Scientist: The target is the pilus assembly protein PilZ from unclassified Candidatus Omnitrophota: MAQERREFHRVPQQFEVQYRLAGQMAASWHPAVTLNLSAAGVRMATDESLENDASVELKLQLPNSPQPLVVHGRVIWSQLQASGVCEIGVAFVDQSPEQQLHLDTLVQFLRKNV

The starting antibody Fv, with each chain numbered sequentially, is: VH: QVQLQQSGAELSKPGASVKMSCKASGYTSPSHIMHWIKQRPGQGLEWIGYIQIQKGKIEYNQNFKDKATLTADKSSSTAYMELSSLTSEDSAVYYCARRGLTEDYWGQGTTLTVSS VL: DIQLTQSPSSLAVSAGDNVTMSCKSSQSLQREGSPFNYLAWYQQKPGQSPKLLIYWGSKRASGVPDRFTGSGSGTDFTLTISRVQVEDLAIYYCHQYLSPPTFGGGTKLEIK

This is the structural model for those sequences.
Amino acid sequence: MAQERREFHRVPQQFEVQYRLAGQMAASWHPAVTLNLSAAGVRMATDESLENDASVELKLQLPNSPQPLVVHGRVIWSQLQASGVCEIGVAFVDQSPEQQLHLDTLVQFLRKNV
Amino acid sequence: QVQLQQSGAELSKPGASVKMSCKASGYTSPSHIMHWIKQRPGQGLEWIGYIQIQKGKIEYNQNFKDKATLTADKSSSTAYMELSSLTSEDSAVYYCARRGLTEDYWGQGTTLTVSS
Amino acid sequence: DIQLTQSPSSLAVSAGDNVTMSCKSSQSLQREGSPFNYLAWYQQKPGQSPKLLIYWGSKRASGVPDRFTGSGSGTDFTLTISRVQVEDLAIYYCHQYLSPPTFGGGTKLEIK
């Protein structure tokens, strides 16, 4: 049963995530640091820019689980800061119901364990 | 694993120019940011500037704007820095660095000695 | 330019001691509307390239022992090394990445 998820609380915790461009054969995971995270997307910092509308995969560590959550995203914006830090906005897309549940759970966990 | 390999030591005369290189391997994306840092003997670290490899965006420390020229070869993931009109004040170790936010990668340094 | 002032310029301690060093910024290193401090600590051992120890003011980089602790906020930051080991002999630099990057002058740690 599809359930509408309208809660887009941004959690401002800094933690490491990994990303890669979707569709790359044998692609390596690249590190980034979250600046905020919600059930709908992530703002992250890294040392490279990505093209707008690029398809990416994101590997998120789940609390109390050794298995990471891998979700698909679309790059909404990428901005090079004066410091040389690149900030990237990514919207999560095409999540299965199970993936959406895990995203919602992760966000709630981070909100409660500030 | 990302590694940054810098070109070898340079011995130059005042008034000359020198071009040094920094080749990235391992995790090699031509979109990344490469920083250059100067360290004179017995002194601290001084940021020279950065170059965004693929897009060619460059930012300089104003103190180096007339001294350093940053370029890159996107296809080989190699960054270059040219120092012009050399003086003894340019004698230093020069680092390239890729500063990811949770981990950094630094080259081994290129020693430049400017003497007559 | 954001200036970083480190103190002391040097100190010598015995192995097993706790050490504290300071980094003061001429401007706040928090971006407006953000709790994040754009401050890192680097360790440079003799003859080596700098190594990242702490980022975002207080987060330990991968592989850094938990005896290294970064703290502080805004303009005042501290690096603490508990139970100093002989291999901690180094110069420690603070570094800001909120605006065009700058480094502190360094604190040299010697082991008696």

Colleague: All structures and binding outcomes here are computed, with no experiments behind them.

Scientist: The first variant changes heavy-chain Ser29 to Arg and Leu101 to Ile. Ser29 hydrogen-bonds to target Glu48, and Leu101 rests on target Ala45 and Val85. Is it a weaker or stronger partner?

Colleague: Neither, by prediction, so the parent sequence stays. Arg29 only grazes Glu48, while Ile101 meets target Val33, Ala45 and Thr46, a patch that seems to accept either aliphatic side chain.

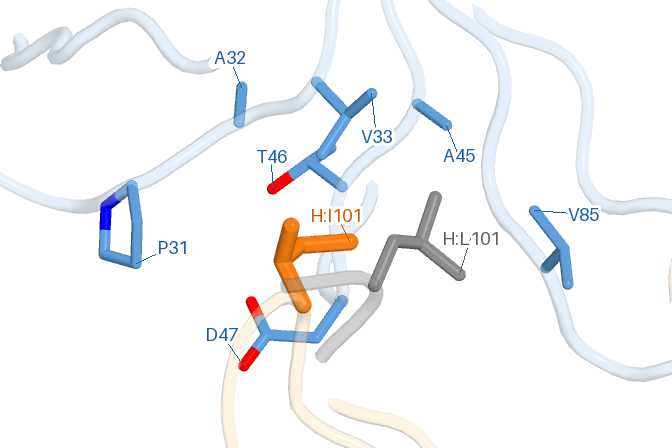
Heavy-chain Leu101 to Ile, with the old side chain gray, the new orange, and target residues including Val33, Ala45 and Thr46 blue. These views use one predicted model apiece and draw its polar contacts as dashes; the text goes by what most predictions agree on, which may be fewer bonds.

Scientist: Light-chain Pro100 and Pro101 touch target Ala82 and Ser83, respectively. What do Pro100 to Tyr and Pro101 to Val do?

Colleague: They enhance predicted binding, giving a new parent sequence. The contacts stay the same, so the gain may come from a closer fit or a less constrained loop.

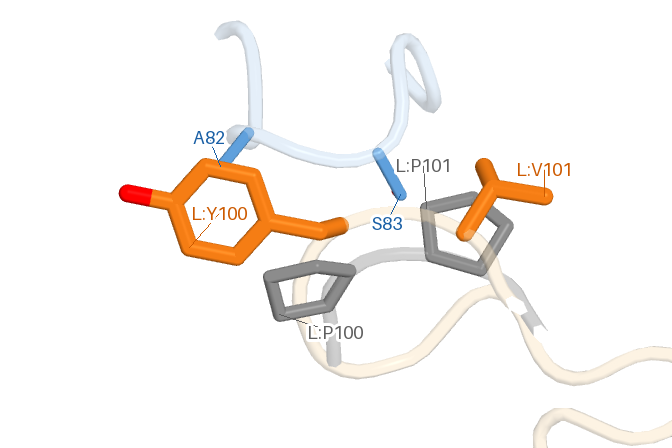
Light-chain Pro100 to Tyr and Pro101 to Val, beside target Ala82 and Ser83.

Scientist: Take heavy-chain Leu101 to Arg with light-chain Tyr97 to Phe and Tyr100 to Ile. On the target, Leu101 touches Ala45 and Thr46, Tyr97 meets Ser83 and Val85, and Tyr100 meets Ala82. Stronger or weaker?

Colleague: Far weaker in the prediction. Those contacts persist, and Arg101 adds target Val33. Burying a charge on this largely nonpolar patch may be costly, though the other mutations could contribute.

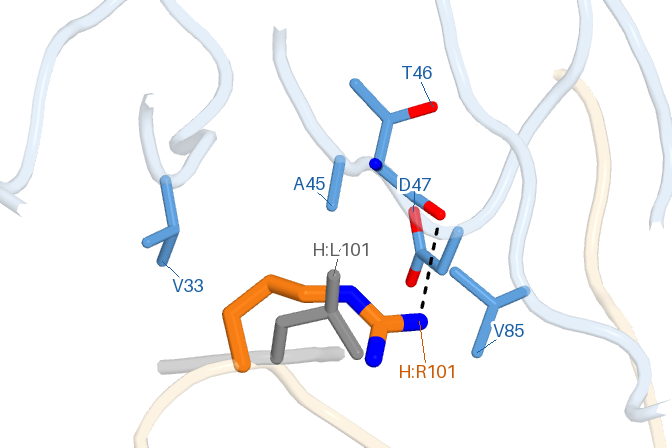
Heavy-chain Leu101 to Arg, near target Val33, Ala45 and Thr46.

Scientist: Next are heavy-chain Tyr50 to Asn, Glu59 to Gly and Arg98 to Trp, with light-chain Tyr100 to Asp. Tyr50 covers target Leu80 through Gly84, Glu59 and Tyr100 touch target Ala82, and Arg98 salt-bridges target Asp47. Keep, cut or indifferent?

Colleague: Cut; predicted binding worsens sharply. Asn50 and Trp98 hydrogen-bond to the Ala82 backbone and Asp47, respectively, but Gly59 and Asp100 make little contact. Heavy-chain links to target Glu48, Ser49 and Glu51 also vanish. New hydrogen bonds apparently cannot replace the lost packing and salt bridges.

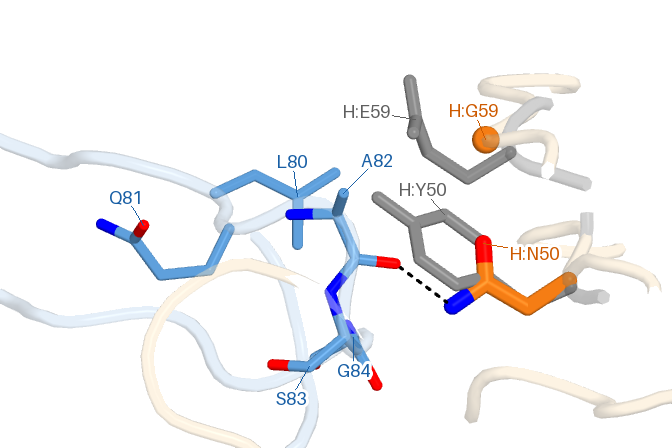
Heavy-chain Tyr50 to Asn and Glu59 to Gly, along target Leu80 through Gly84.

Scientist: Consider heavy-chain Arg98 to His and Leu101 to Asn, with light-chain Arg31 to Gly and Trp56 to Leu. The arginines pair with target Asp47 and Glu87, Leu101 touches target Ala45 and Thr46, and Trp56 covers target Gln14, Val33, Leu35 and Ala45. A weaker or stronger partner?

Colleague: Much weaker, it appears, with no reliable binding arrangement predicted. Removing salt bridges and hydrophobic bulk together probably leaves too little anchorage.

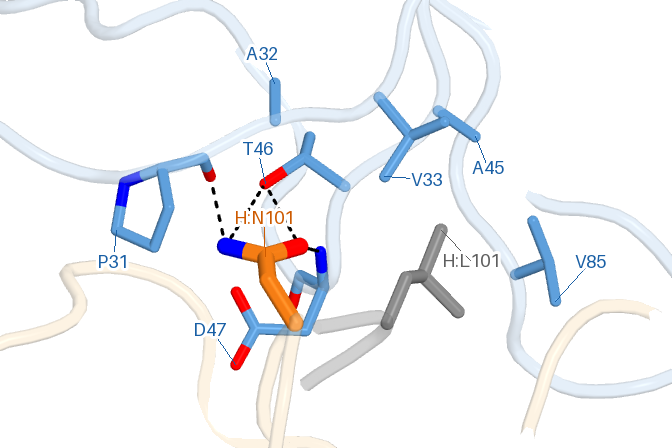
Heavy-chain Leu101 to Asn, near target Ala45 and Thr46.

Scientist: What about heavy-chain Ser31 to Lys and His32 to Arg, with light-chain Trp56 to Tyr? The first two skim target Asp47 and Glu48, while Trp56 covers the patch around target Val33.

Colleague: They severely impair predicted binding and leave the antibody's placement uncertain. Positive charges near acidic residues sound attractive, but these may not fit, or tyrosine may cover too little of tryptophan's patch.

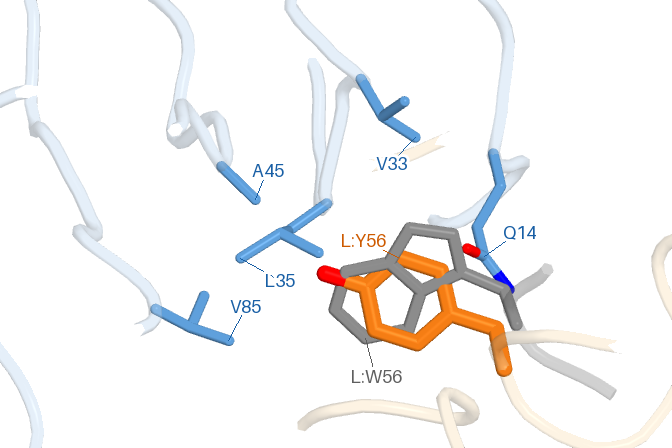
Light-chain Trp56 to Tyr, beside target Gln14, Val33 and Leu35.

Scientist: Now heavy-chain Thr28 to Asp, Pro30 to Thr and Lys55 to Arg, with light-chain Tyr38 to Phe. Thr28 has no stable contact, Pro30 grazes target Glu48, Lys55 salt-bridges target Glu51, and Tyr38 hydrogen-bonds to target Glu87. Stronger or weaker than the parent sequence?

Colleague: Weaker, as modelled. Arg55 keeps the bridge and adds a hydrogen bond to target Ser49, but Asp28 and Thr30 engage nothing, and Phe38 and heavy-chain Ser29 lose their hydrogen bonds. Perhaps removing proline loosens the loop carrying Ser29.

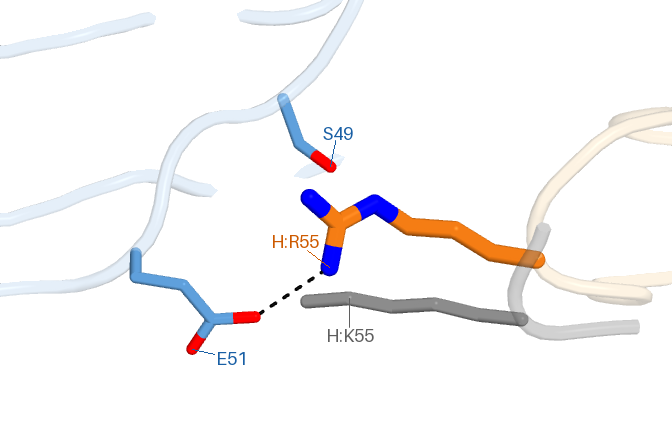
Heavy-chain Lys55 to Arg, with target Ser49 and Glu51.

Scientist: Give me a call on heavy-chain Pro30 to Leu, Arg98 to Leu and Leu101 to Tyr. On the target, Pro30 brushes Glu48, Arg98 pairs with Asp47, and Leu101 rests on Ala45 and Thr46.

Colleague: Cut; computed binding worsens. Neither new leucine holds the target, and Tyr101 shifts to target Val33. The lost salt bridge and an ill-fitting ring are both plausible causes.

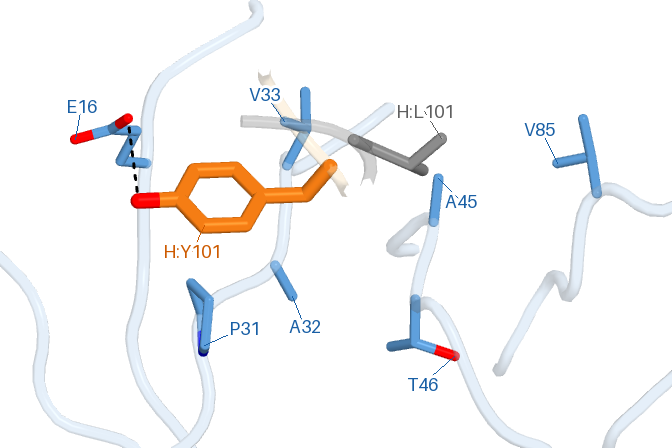
Heavy-chain Leu101 to Tyr, near target Val33, Ala45 and Thr46.

Scientist: Take heavy-chain Tyr50 to Asp, Arg98 to Thr, Gly100 to Ser and Leu101 to Trp. Tyr50 lines target Leu80 through Gly84, Arg98 bridges to target Asp47, Gly100 grazes it, and Leu101 meets target Ala45 and Thr46. A weaker or stronger partner?

Colleague: Far weaker, the prediction suggests, with no convincing docked structure. Aspartate probably cannot replace tyrosine's broad face, and tryptophan may crowd leucine's site.

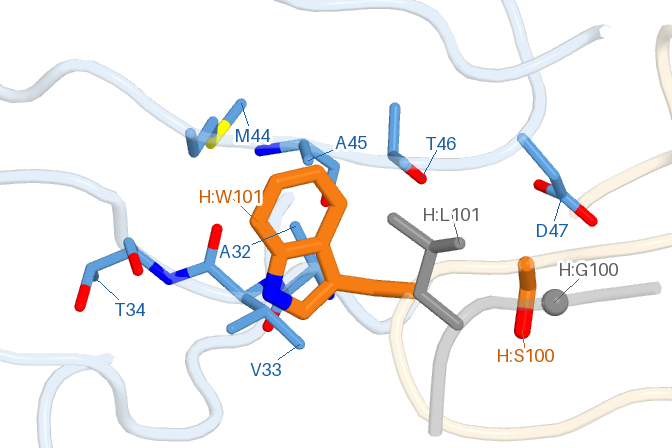
Heavy-chain Leu101 to Trp and Gly100 to Ser, overlaid on the parent sequence's pose near target Ala45, Thr46 and Asp47.

Scientist: Explain heavy-chain Ser31 to Phe, Tyr50 to Arg and Leu101 to Asn, with light-chain Tyr100 to Ser. Ser31 skims target Asp47 through Ser49, both tyrosines meet the target's Ala82 turn, and Leu101 touches target Ala45 and Thr46.

Colleague: They greatly impair modelled binding, and no trustworthy complex emerges. Making several packing residues polar likely removes too much hydrophobic contact.

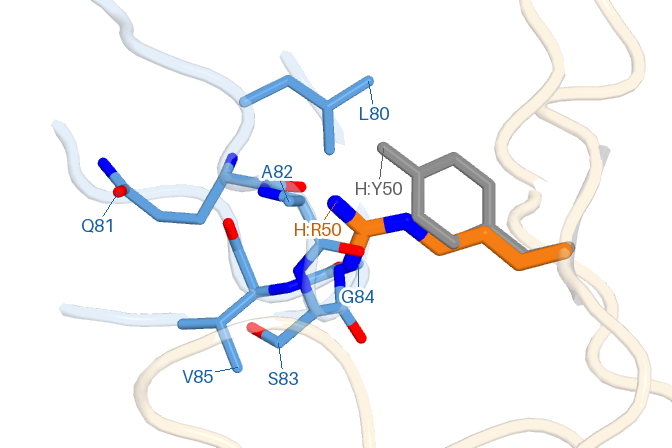
Heavy-chain Tyr50 to Arg, overlaid on the parent sequence's pose along target Leu80 through Val85.

Scientist: Next, heavy-chain Ser29 to Thr and Arg98 to Asn, with light-chain Tyr100 to Thr. The originals contact target Glu48, Asp47 and Ala82, respectively. Stronger or weaker?

Colleague: Much weaker, by prediction. Thr29 trades its hydrogen bond for contact with target His30, Asn98 loses the salt bridge, and Thr100 scarcely reaches Ala82. Together these losses seem to outweigh a new backbone bond between light-chain Ser99 and target Ser83.

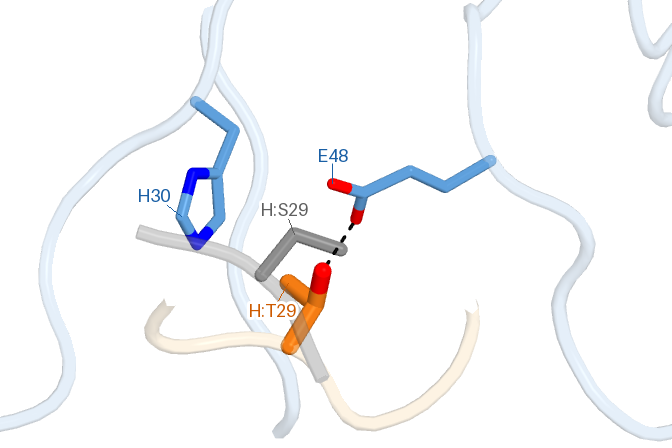
Heavy-chain Ser29 to Thr, beside target His30 and Glu48.

Scientist: Consider heavy-chain Gly100 to Leu with light-chain Glu32 to Pro and Phe36 to Val. Gly100 grazes target Asp47, Glu32 has no lasting contact, and Phe36 covers target Pro12 through Gln14 and Leu35. Keep, cut or indifferent?

Colleague: Keep; predicted binding improves, and this becomes the parent sequence. Leu100 presses against Asp47, Val36 retains Gln14 and Leu35, and Pro32 stays clear. Leucine may fill a gap and proline may stiffen its loop, but their effects cannot be separated from valine's.

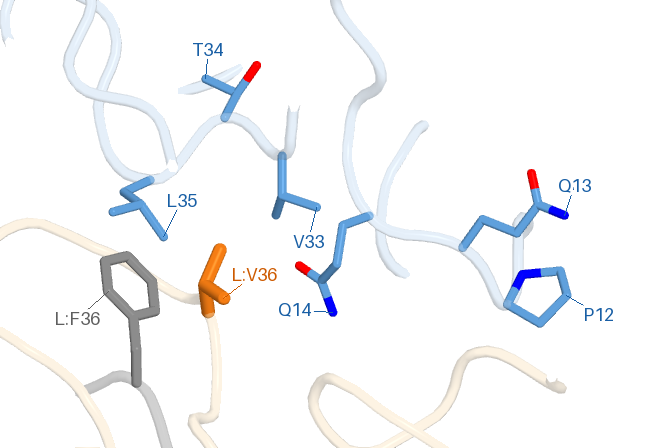
Light-chain Phe36 to Val, near target Pro12, Gln14 and Leu35.

Scientist: Now heavy-chain Leu100 to Asn, with light-chain Tyr38 to Val and Tyr97 to Gly. On the target, Leu100 touches Asp47, Tyr38 meets Leu35 and Glu87, and Tyr97 meets Ser83 and Val85. A weaker or stronger partner?

Colleague: Far weaker, it appears, without a dependable predicted orientation. Losing both rings probably hollows out the light-chain surface.

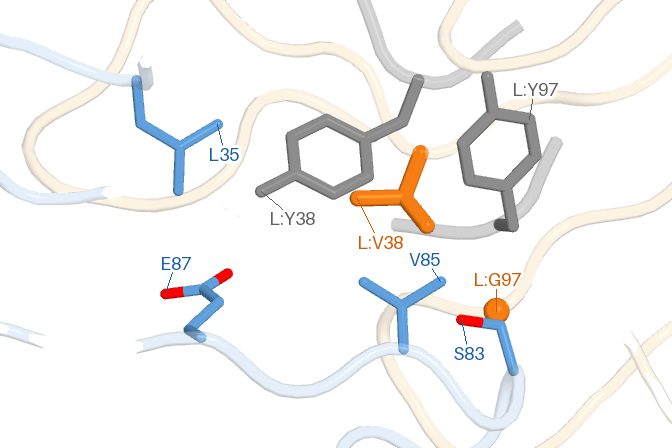
Light-chain Tyr97 to Gly and Tyr38 to Val, with target Leu35, Ser83, Val85 and Glu87.

Scientist: What does heavy-chain His32 to Tyr do alongside light-chain Pro35 to Asn, Tyr38 to Phe and Ala61 to Lys? His32 and Ala61 lack stable contacts. Pro35 brushes target Leu35, while Tyr38 leans on it and hydrogen-bonds to target Glu87.

Colleague: The set enhances computed binding and becomes the parent sequence. Asn35 nestles against target Pro12, forming a backbone-to-backbone hydrogen bond. Phe38 keeps Leu35 but loses Glu87, and Tyr32 and Lys61 remain unengaged. Asn35 is a plausible contributor, since Phe38 also appears in an earlier, poorer variant, but no mutation is isolated.

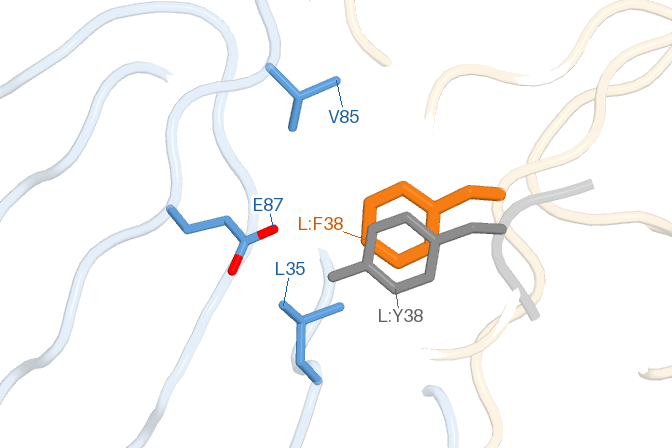
Light-chain Tyr38 to Phe, beside target Leu35, Val85 and Glu87.

Scientist: Take heavy-chain Leu101 to Tyr and light-chain Tyr97 to Gln. Leu101 now touches target Pro31, Ala32 and Ala45 through Asp47, with a backbone hydrogen bond to Asp47. Tyr97 meets target Ser83 and Val85. Stronger or weaker?

Colleague: Weaker in the model. Gln97 adds a hydrogen bond to Ser83, and Tyr101 reaches Val85 but loses Pro31, Ala32 and Asp47. Again, a ring seems to fit that site less well than leucine.

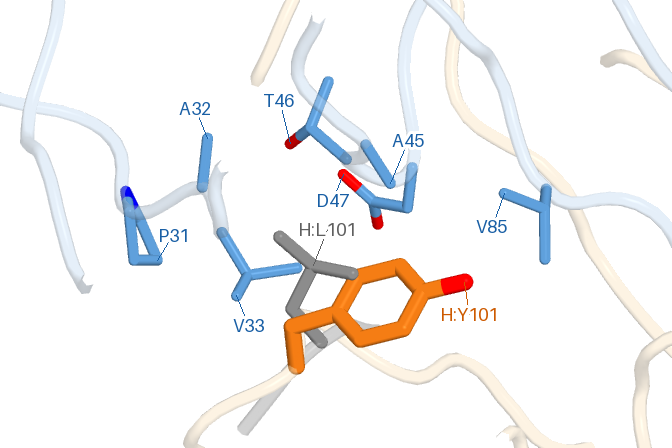
Heavy-chain Leu101 to Tyr, among target Pro31, Ala32, Ala45 and Asp47.

Scientist: Which design comes out best overall?

Colleague: It carries heavy-chain His32 to Tyr and Gly100 to Leu, plus light-chain Glu32 to Pro, Pro35 to Asn, Phe36 to Val, Tyr38 to Phe, Ala61 to Lys, Pro100 to Tyr and Pro101 to Val. Its interface is confidently modelled, and its predicted binding is far better than at the start: VH: QVQLQQSGAELSKPGASVKMSCKASGYTSPSYIMHWIKQRPGQGLEWIGYIQIQKGKIEYNQNFKDKATLTADKSSSTAYMELSSLTSEDSAVYYCARRLLTEDYWGQGTTLTVSS VL: DIQLTQSPSSLAVSAGDNVTMSCKSSQSLQRPGSNVNFLAWYQQKPGQSPKLLIYWGSKRKSGVPDRFTGSGSGTDFTLTISRVQVEDLAIYYCHQYLSYVTFGGGTKLEIK

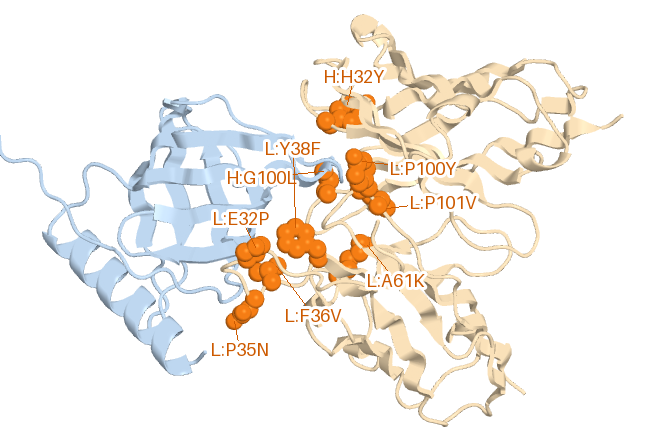
The final complex, with the target pale blue, the antibody pale orange and mutated side chains as orange spheres.

Scientist: So what does this target want from a binder?

Colleague: The predictions favor hydrophobic packing edged with polar contacts. On the heavy chain, that means an aliphatic residue like Leu101 against target Ala45 and Thr46, Leu100 against target Asp47, and aromatic Tyr50 along target Leu80 through Gly84. On the light chain, they favor Tyr97, Tyr100 and Val101 around the target's Ala82 turn, broad Trp56 over target Val33, nonpolar Val36 and Phe38 on target Leu35, Asn35 beside target Pro12, and Arg31 paired with target Glu87.

They disfavor charged, polar or aromatic replacements for heavy-chain Leu101, and stripping several interface rings at once. Heavy-chain Arg98 also seems worth keeping: every variant replacing it fares worse, although its salt bridge is absent from the final interface. Because the mutations all come in groups, these preferences remain inferences.